Reading mutations in a minibinder against a YCII-related protein

The target is a YCII-related domain-containing protein from Nocardiaceae.

Target sequence: MARKHEYFTDLYTDALIGFAAFTHLPASVVRTAAGYAIRADAGFGRFLLATNGDQGLAEARTDLDTWTVEIHESTPIGADLLATETDRDLVAAYGRAVERLEFEGSWSPVEVALDRPVTIVEGAA

Starting binder sequence: SSRLYEMAKRIAARMSDERAKRAFNNFVALADYYIGNYEAGEISEEELERKLRKLARAYKRVLEEIRRESQ

All structures and binding effects described here are inferred by computation, not observed in experiments.

Can I order A58S without worrying about losing binding? Ala58, on binder helix 3, rests against the target's Asp14.

Prediction: No, binding is expected to drop sharply, so the starting design remains the running best. The variant cannot be placed reliably on the target. A polar hydroxyl may suit this close approach poorly, and serine also favors helices less than alanine does.

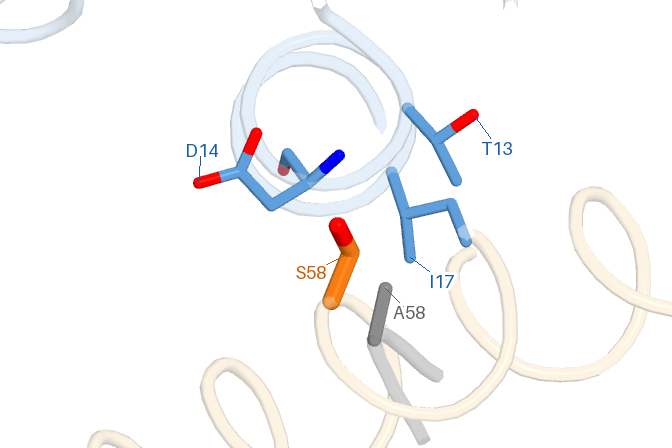
A58S is laid onto the earlier design's pose, with the old side chain gray, the new one orange and target residues Thr13, Asp14 and Ile17 blue. The close-ups each come from a single predicted structure, whose polar contacts are dashed; the text goes by what most predictions agree on, which may be fewer bonds.

Does E65V reduce the binder's affinity for the target? Binder Glu65, farther along helix 3, lies against the target's Phe22.

Prediction: Yes, computed affinity falls steeply, and no dependable binding arrangement emerges. Valine is hydrophobic, but its short, branched side chain may reach the ring poorly or unsettle the helix.

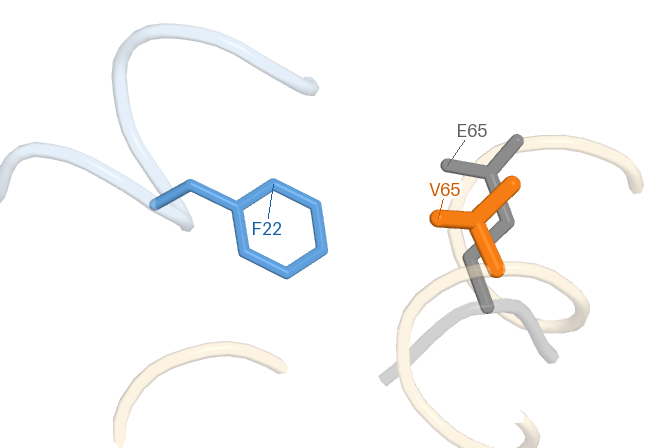
E65V is laid onto the earlier design's pose beside target Phe22.

Is the Y34L variant a poorer binder than the running best? Tyr34, on binder helix 2, contacts target Glu6, Thr9 and Asp10, and hydrogen bonds to target Thr13 and the Asp10 backbone.

Prediction: Yes, it is modelled as a far poorer binder, with no settled position on the target. Leucine offers neither the ring nor the hydroxyl, and this polar patch may need either or both.

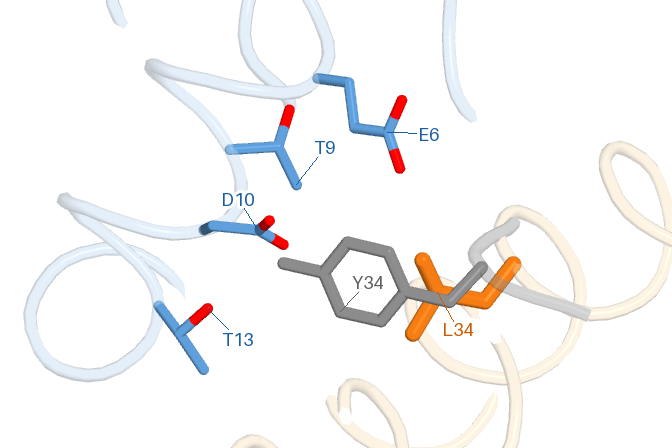
Y34L is shown with target Glu6, Thr9, Asp10 and Thr13.

Can I order E42R and expect to keep binding? Glu42 sits in a binder loop and only grazes the target's Ala2 and Arg3.

Prediction: No, binding is expected to drop, and the variant's placement is uncertain. Reversing the charge may set up repulsion with target Arg3.

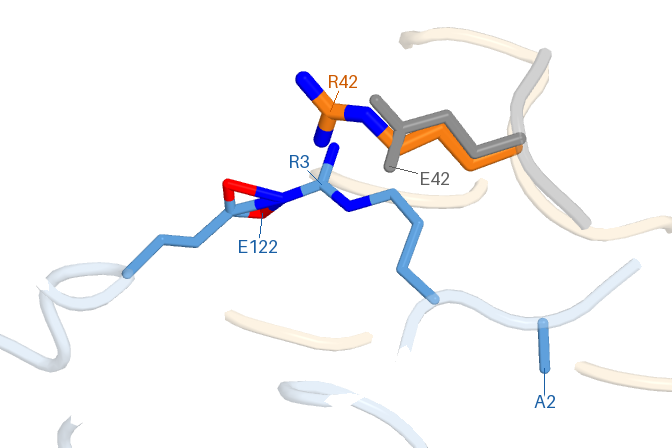
E42R is shown with target Ala2, Arg3 and Glu122.

Does N25L reduce affinity for the target? Asn25, on binder helix 2, brushes the target's Leu114 and Val118.

Prediction: No, computed affinity rises greatly, and N25L joins the running best. Leu25 settles against target Leu114, suggesting that this loop prefers a hydrophobic neighbor to a polar amide. Elsewhere, binder Tyr5, Lys9 and Arg22 gain contacts with target Val118, Asp115 and Ala20, respectively. Binder Tyr34 gives up its contact with target Glu6 and its original hydrogen bonds, so those particular bonds appear dispensable.

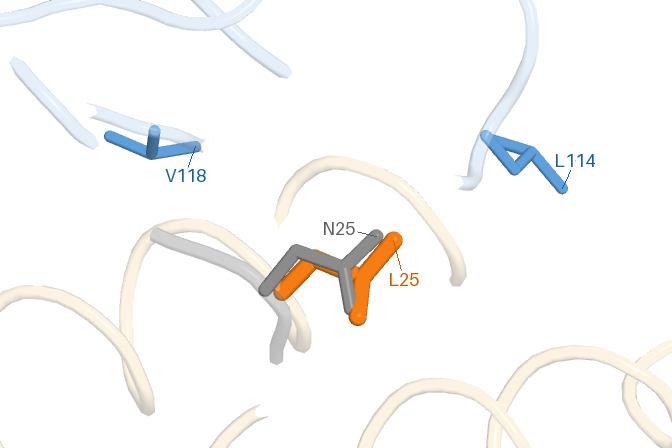
N25L is shown with target Leu114 and Val118.

Is the R22E variant a poorer binder than the running best? Arg22, on binder helix 2, touches target Ala20, Ala21, His24, Leu25, Pro26 and Leu114, and hydrogen bonds to the backbone of target Ala113.

Prediction: Yes, it is predicted to be far poorer, and no convincing complex forms. The shorter glutamate probably covers less of this largely nonpolar surface while bringing it an unwelcome negative charge.

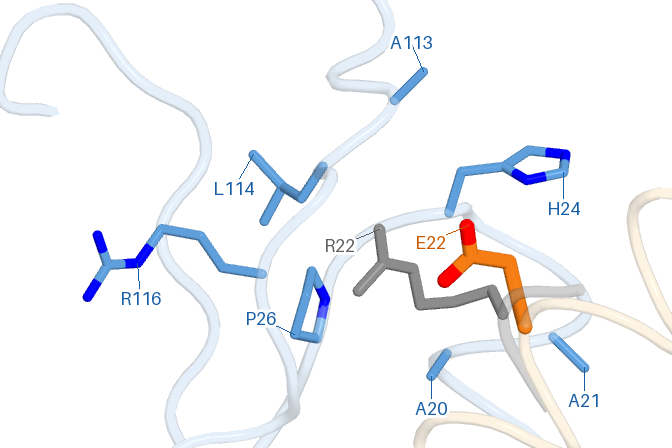
R22E is shown with target residues including Ala20, His24, Ala113 and Leu114.

Can I order Y34L/Y59L without risking binding? Binder Tyr34 now touches and hydrogen bonds to target Asp10, while Tyr59, on binder helix 3, leans on target Ile17.

Prediction: No, a large loss is expected, and the binder finds no reliable position. Y34L alone does similar damage in the starting design, making it the likelier cause, although this round does not separate the mutations.

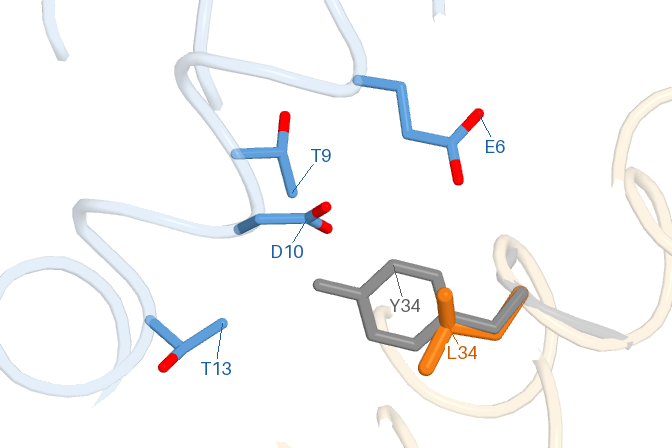
Y34L is laid onto the earlier design's pose near target Glu6, Thr9, Asp10 and Thr13.

Does N37L/Y59L reduce the binder's affinity? Asn37, on binder helix 2, hydrogen bonds to target Glu6, and binder Tyr59 meets target Ile17.

Prediction: No, computed affinity seems steady, and the running best is unchanged. Leu37 lies against target Glu6 without the hydrogen bond, while Leu59 only skims target Ile17. Both positions look tolerant, unless the effects cancel, which adds to the suspicion of Y34L in the previous round.

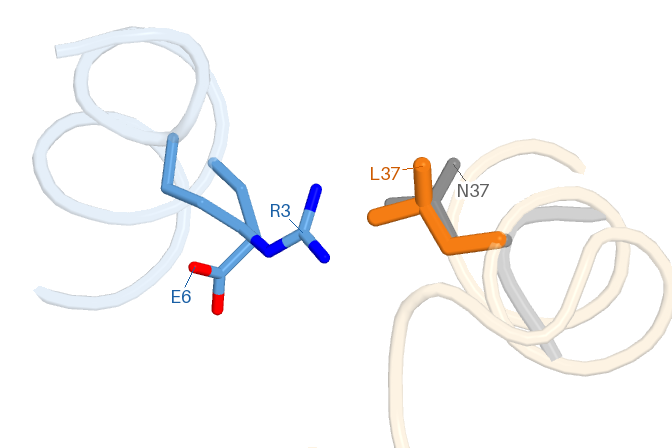
N37L is shown with target Arg3 and Glu6.

Is the R22P/N26T variant a poorer binder than the running best? Binder Arg22 spans the target surface around Ala20, His24 and Leu114. A helical turn away, binder Asn26 touches target Ala20 and hydrogen bonds to the backbone of target Ala27.

Prediction: Yes, it is modelled as poorer. Thr26 keeps that bond and adds contacts with target Leu16 and Ile17, but Pro22 reaches only target Ala20 and His24. Proline's short reach and tendency to disturb helices could be responsible, though neither mutation is tested alone.

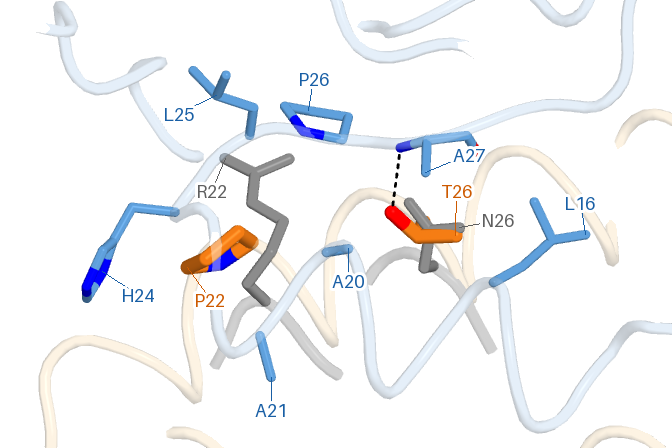
R22P/N26T is shown with target residues including Leu16, Ala20, His24 and Ala27.

Can I order K51E/I66A without worrying about binding? On binder helix 3, Lys51 forms salt bridges with target Glu6 and Asp10, and Ile66 sits against target Ala21 and Phe22.

Prediction: No, binding is expected to fall sharply, with no trustworthy fit to the target. Glu51 would face like charges, and Ala66 would supply less hydrophobic surface. Either could account for the loss.

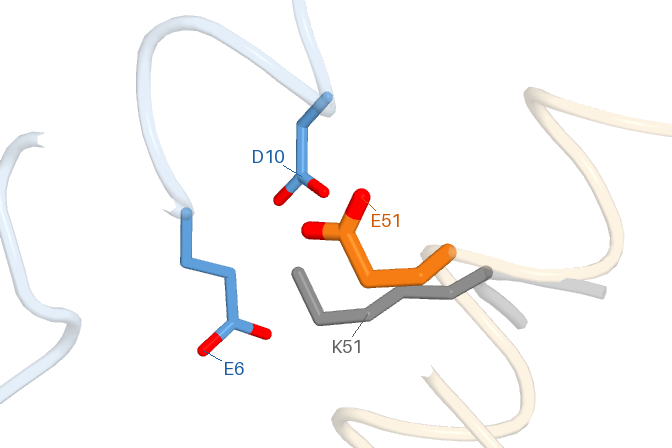
K51E is laid onto the earlier design's pose beside target Glu6 and Asp10.

Does E65R reduce affinity for the target? Binder Glu65 still rests on the target's Phe22.

Prediction: No, computed affinity increases, and E65R is carried forward alongside N25L. Arg65 keeps the ring contact, reaches target Val91 and forms a salt bridge with target Asp89. Compared with the earlier valine, arginine is long and well suited to a helix, which may matter as much as its charge.

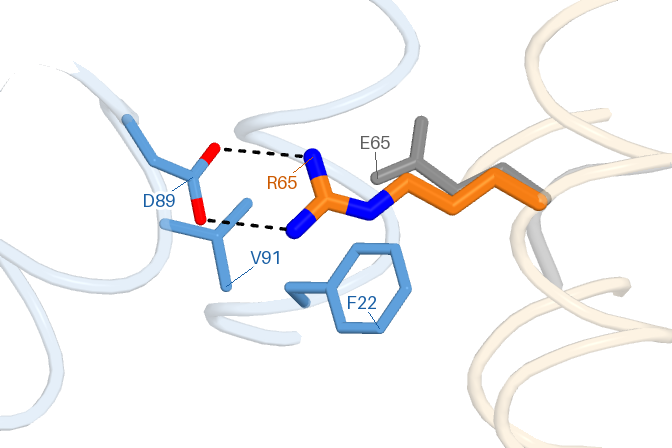
E65R is shown with target Phe22, Asp89 and Val91.

Is the K21G variant a poorer binder than the running best? Lys21, on binder helix 2, has no consistent contact with the target.

Prediction: Yes, it is predicted to be poorer. Gly21 makes only glancing contact with target Leu114, and the contacts do not readily explain the result. Glycine's flexibility may loosen the helix that presents the neighboring interface residues.

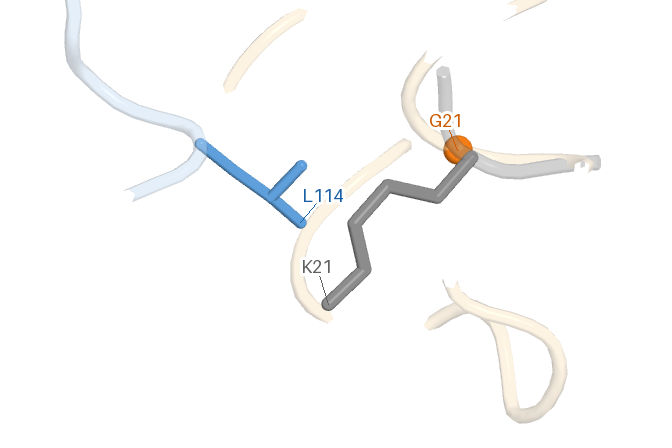
K21G is shown with target Leu114.

Can I order K54W and expect to keep binding? Lys54, on binder helix 3, hydrogen bonds to the backbone of target Asp10.

Prediction: No, a steep drop is expected, and the bound arrangement becomes uncertain. A bulky, rigid tryptophan probably cannot fit where a flexible lysine reaches the target's backbone.

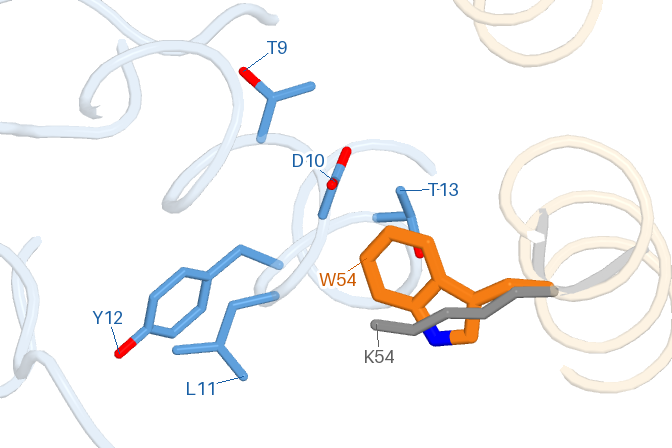
K54W is laid onto the earlier design's pose beside target residues Thr9 through Thr13.

Does R22F/N26Q reduce the binder's affinity? Binder Arg22 now contacts target His24, Leu25 and Leu114 and hydrogen bonds to the His24 backbone. Binder Asn26 touches target Ala20 and Ala27, bonding to the latter's backbone.

Prediction: No, computed affinity increases, and both mutations enter the running best. The binder's new Phe22 lies against target His24 and Val112. Gln26 preserves asparagine's contacts and extends to target Leu16 and Ile17. Aromatic packing and a longer amide may both help, but their contributions cannot be separated.

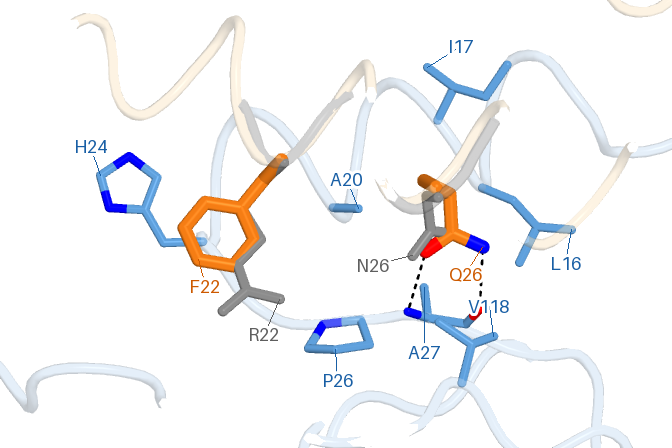
R22F/N26Q is shown with target residues including Leu16, Ile17, Ala20, His24 and Ala27.

Is the L30F variant a poorer binder than the running best? Leu30, on binder helix 2, nestles against target Thr13, Leu16 and Ile17.

Prediction: Yes, it is modelled as poorer. Phe30 keeps those partners and adds target Thr9 and Ile120, but binder Tyr33 loses its hold on target His5 and its hydrogen bond to the target's Glu6 backbone. The larger ring may gain its contacts by displacing a useful neighbor.

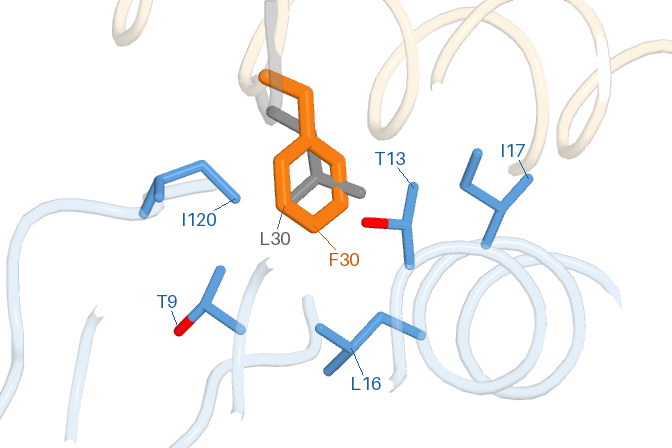
L30F is shown with target Thr9, Thr13, Leu16, Ile17 and Ile120.

Can I order N37M/R65L without risking binding? Binder Asn37 hydrogen bonds to target Glu6, while binder Arg65 touches target Phe22 and Val91 and pairs with target Asp89.

Prediction: Yes, binding is expected to hold about steady, though the pair is not carried forward. Met37 rests on target Glu6, and Leu65 retains only target Phe22. Unless methionine compensates, the salt bridge seems optional when the side chain at binder position 65 covers the ring well.

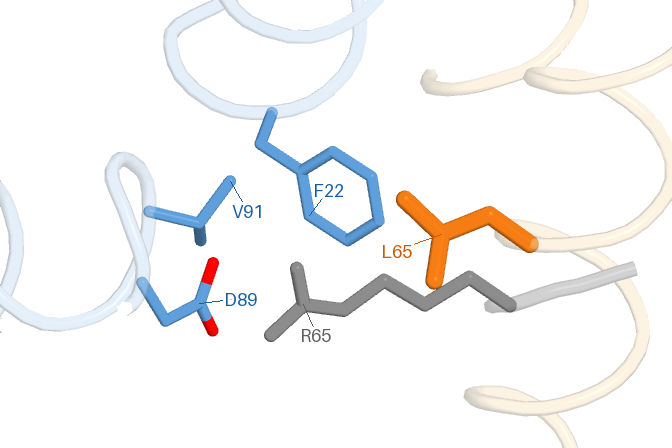
R65L is shown with target Phe22, Asp89 and Val91.

Does K9R reduce affinity for the target? Lys9, on binder helix 1, lies along target Leu114 and Asp115.

Prediction: No, computed affinity stays about level, and the running best keeps lysine. Arg9 contacts target Asp115 alone. One long, positive side chain apparently serves as well as the other here.

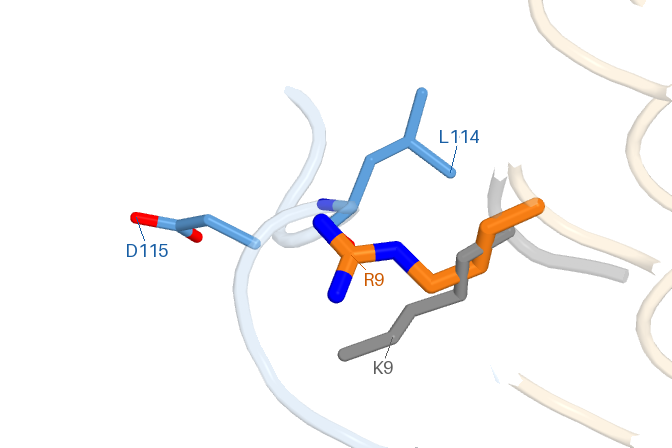
K9R is shown with target Leu114 and Asp115.

Is the Y59F variant a poorer binder than the running best? Binder Tyr59 still leans on target Ile17.

Prediction: No, it is modelled as roughly equivalent, and tyrosine stays. Phe59 keeps the same contact, suggesting that the hydroxyl adds little, in line with the tolerance of N37L/Y59L.

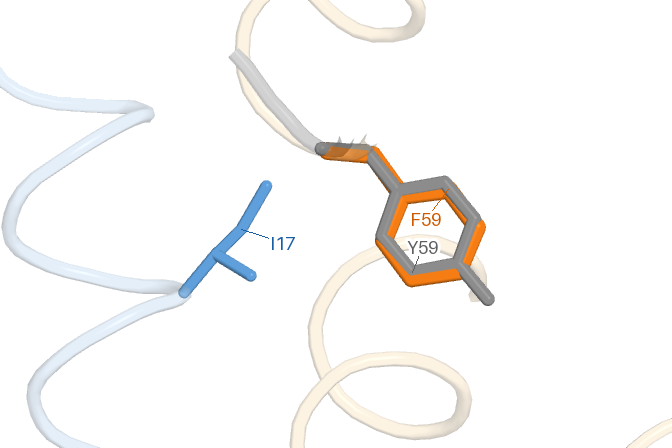
Y59F is shown with target Ile17.

Can I order A23V without worrying about losing binding? Ala23, on binder helix 2, lightly touches target Ile17 and Ala21.

Prediction: No, binding is expected to drop greatly, so alanine stays. Val23 presses more fully on both residues, but binder Arg19 loses target Ala21, and binder Leu30 and Ala58 lose target Thr13. The extra bulk may act as a wedge between the proteins.

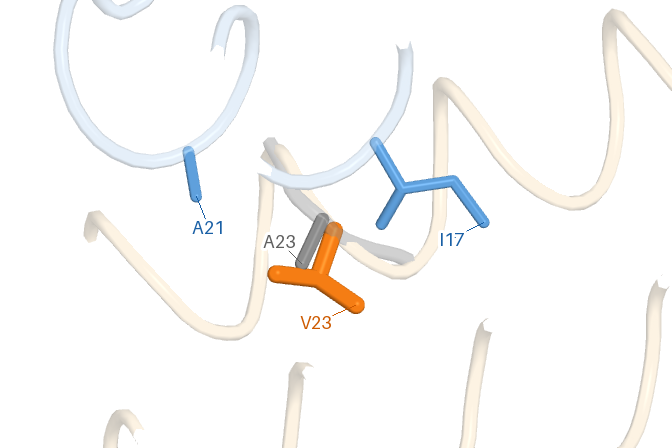
A23V is shown with target Ile17 and Ala21.

The best design overall carries R22F/N25L/N26Q/E65R. It is predicted to bind far better than the start, with a confidently modelled interface.

Final binder sequence: SSRLYEMAKRIAARMSDERAKFAFLQFVALADYYIGNYEAGEISEEELERKLRKLARAYKRVLERIRRESQ

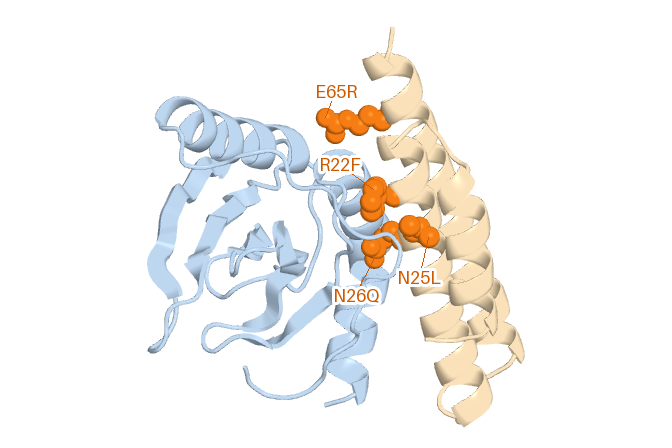
The whole final complex is shown with the target pale blue, the binder pale orange and the side chains that differ from the start as orange spheres.

The predictions favor a binder whose helices 2 and 3 fit closely around target Thr13, Leu16 and Ile17. On the binder, that means leucine at 30 and small alanines at 23 and 58. Toward the target's loops, they favor binder Phe22 together with Gln26, which bonds to the backbone of target Ala27. Leucine at binder position 25 gives the largest predicted gain, although its contact with target Leu114 is not evident in the final complex.

Facing the target's acidic Glu6 and Asp10, the favored design keeps binder Tyr34, Lys51 and Lys54, with binder Tyr33 reaching target His5 nearby. Against target Phe22 it keeps binder Ile66 and places arginine at 65, where leucine may also serve. Binder positions 9, 37 and 59 appear more forgiving.

The predictions argue against extra bulk at binder positions 23, 30, 54 and 58, leucine at 34, valine at 65, glutamate at 22, arginine at 42 and glycine at 21. Proline at 22, threonine at 26, glutamate at 51 and alanine at 66 fare poorly too, but only pairs containing them are tested. Added contact alone does not assure better predicted binding, so check what each new side chain costs its neighbors.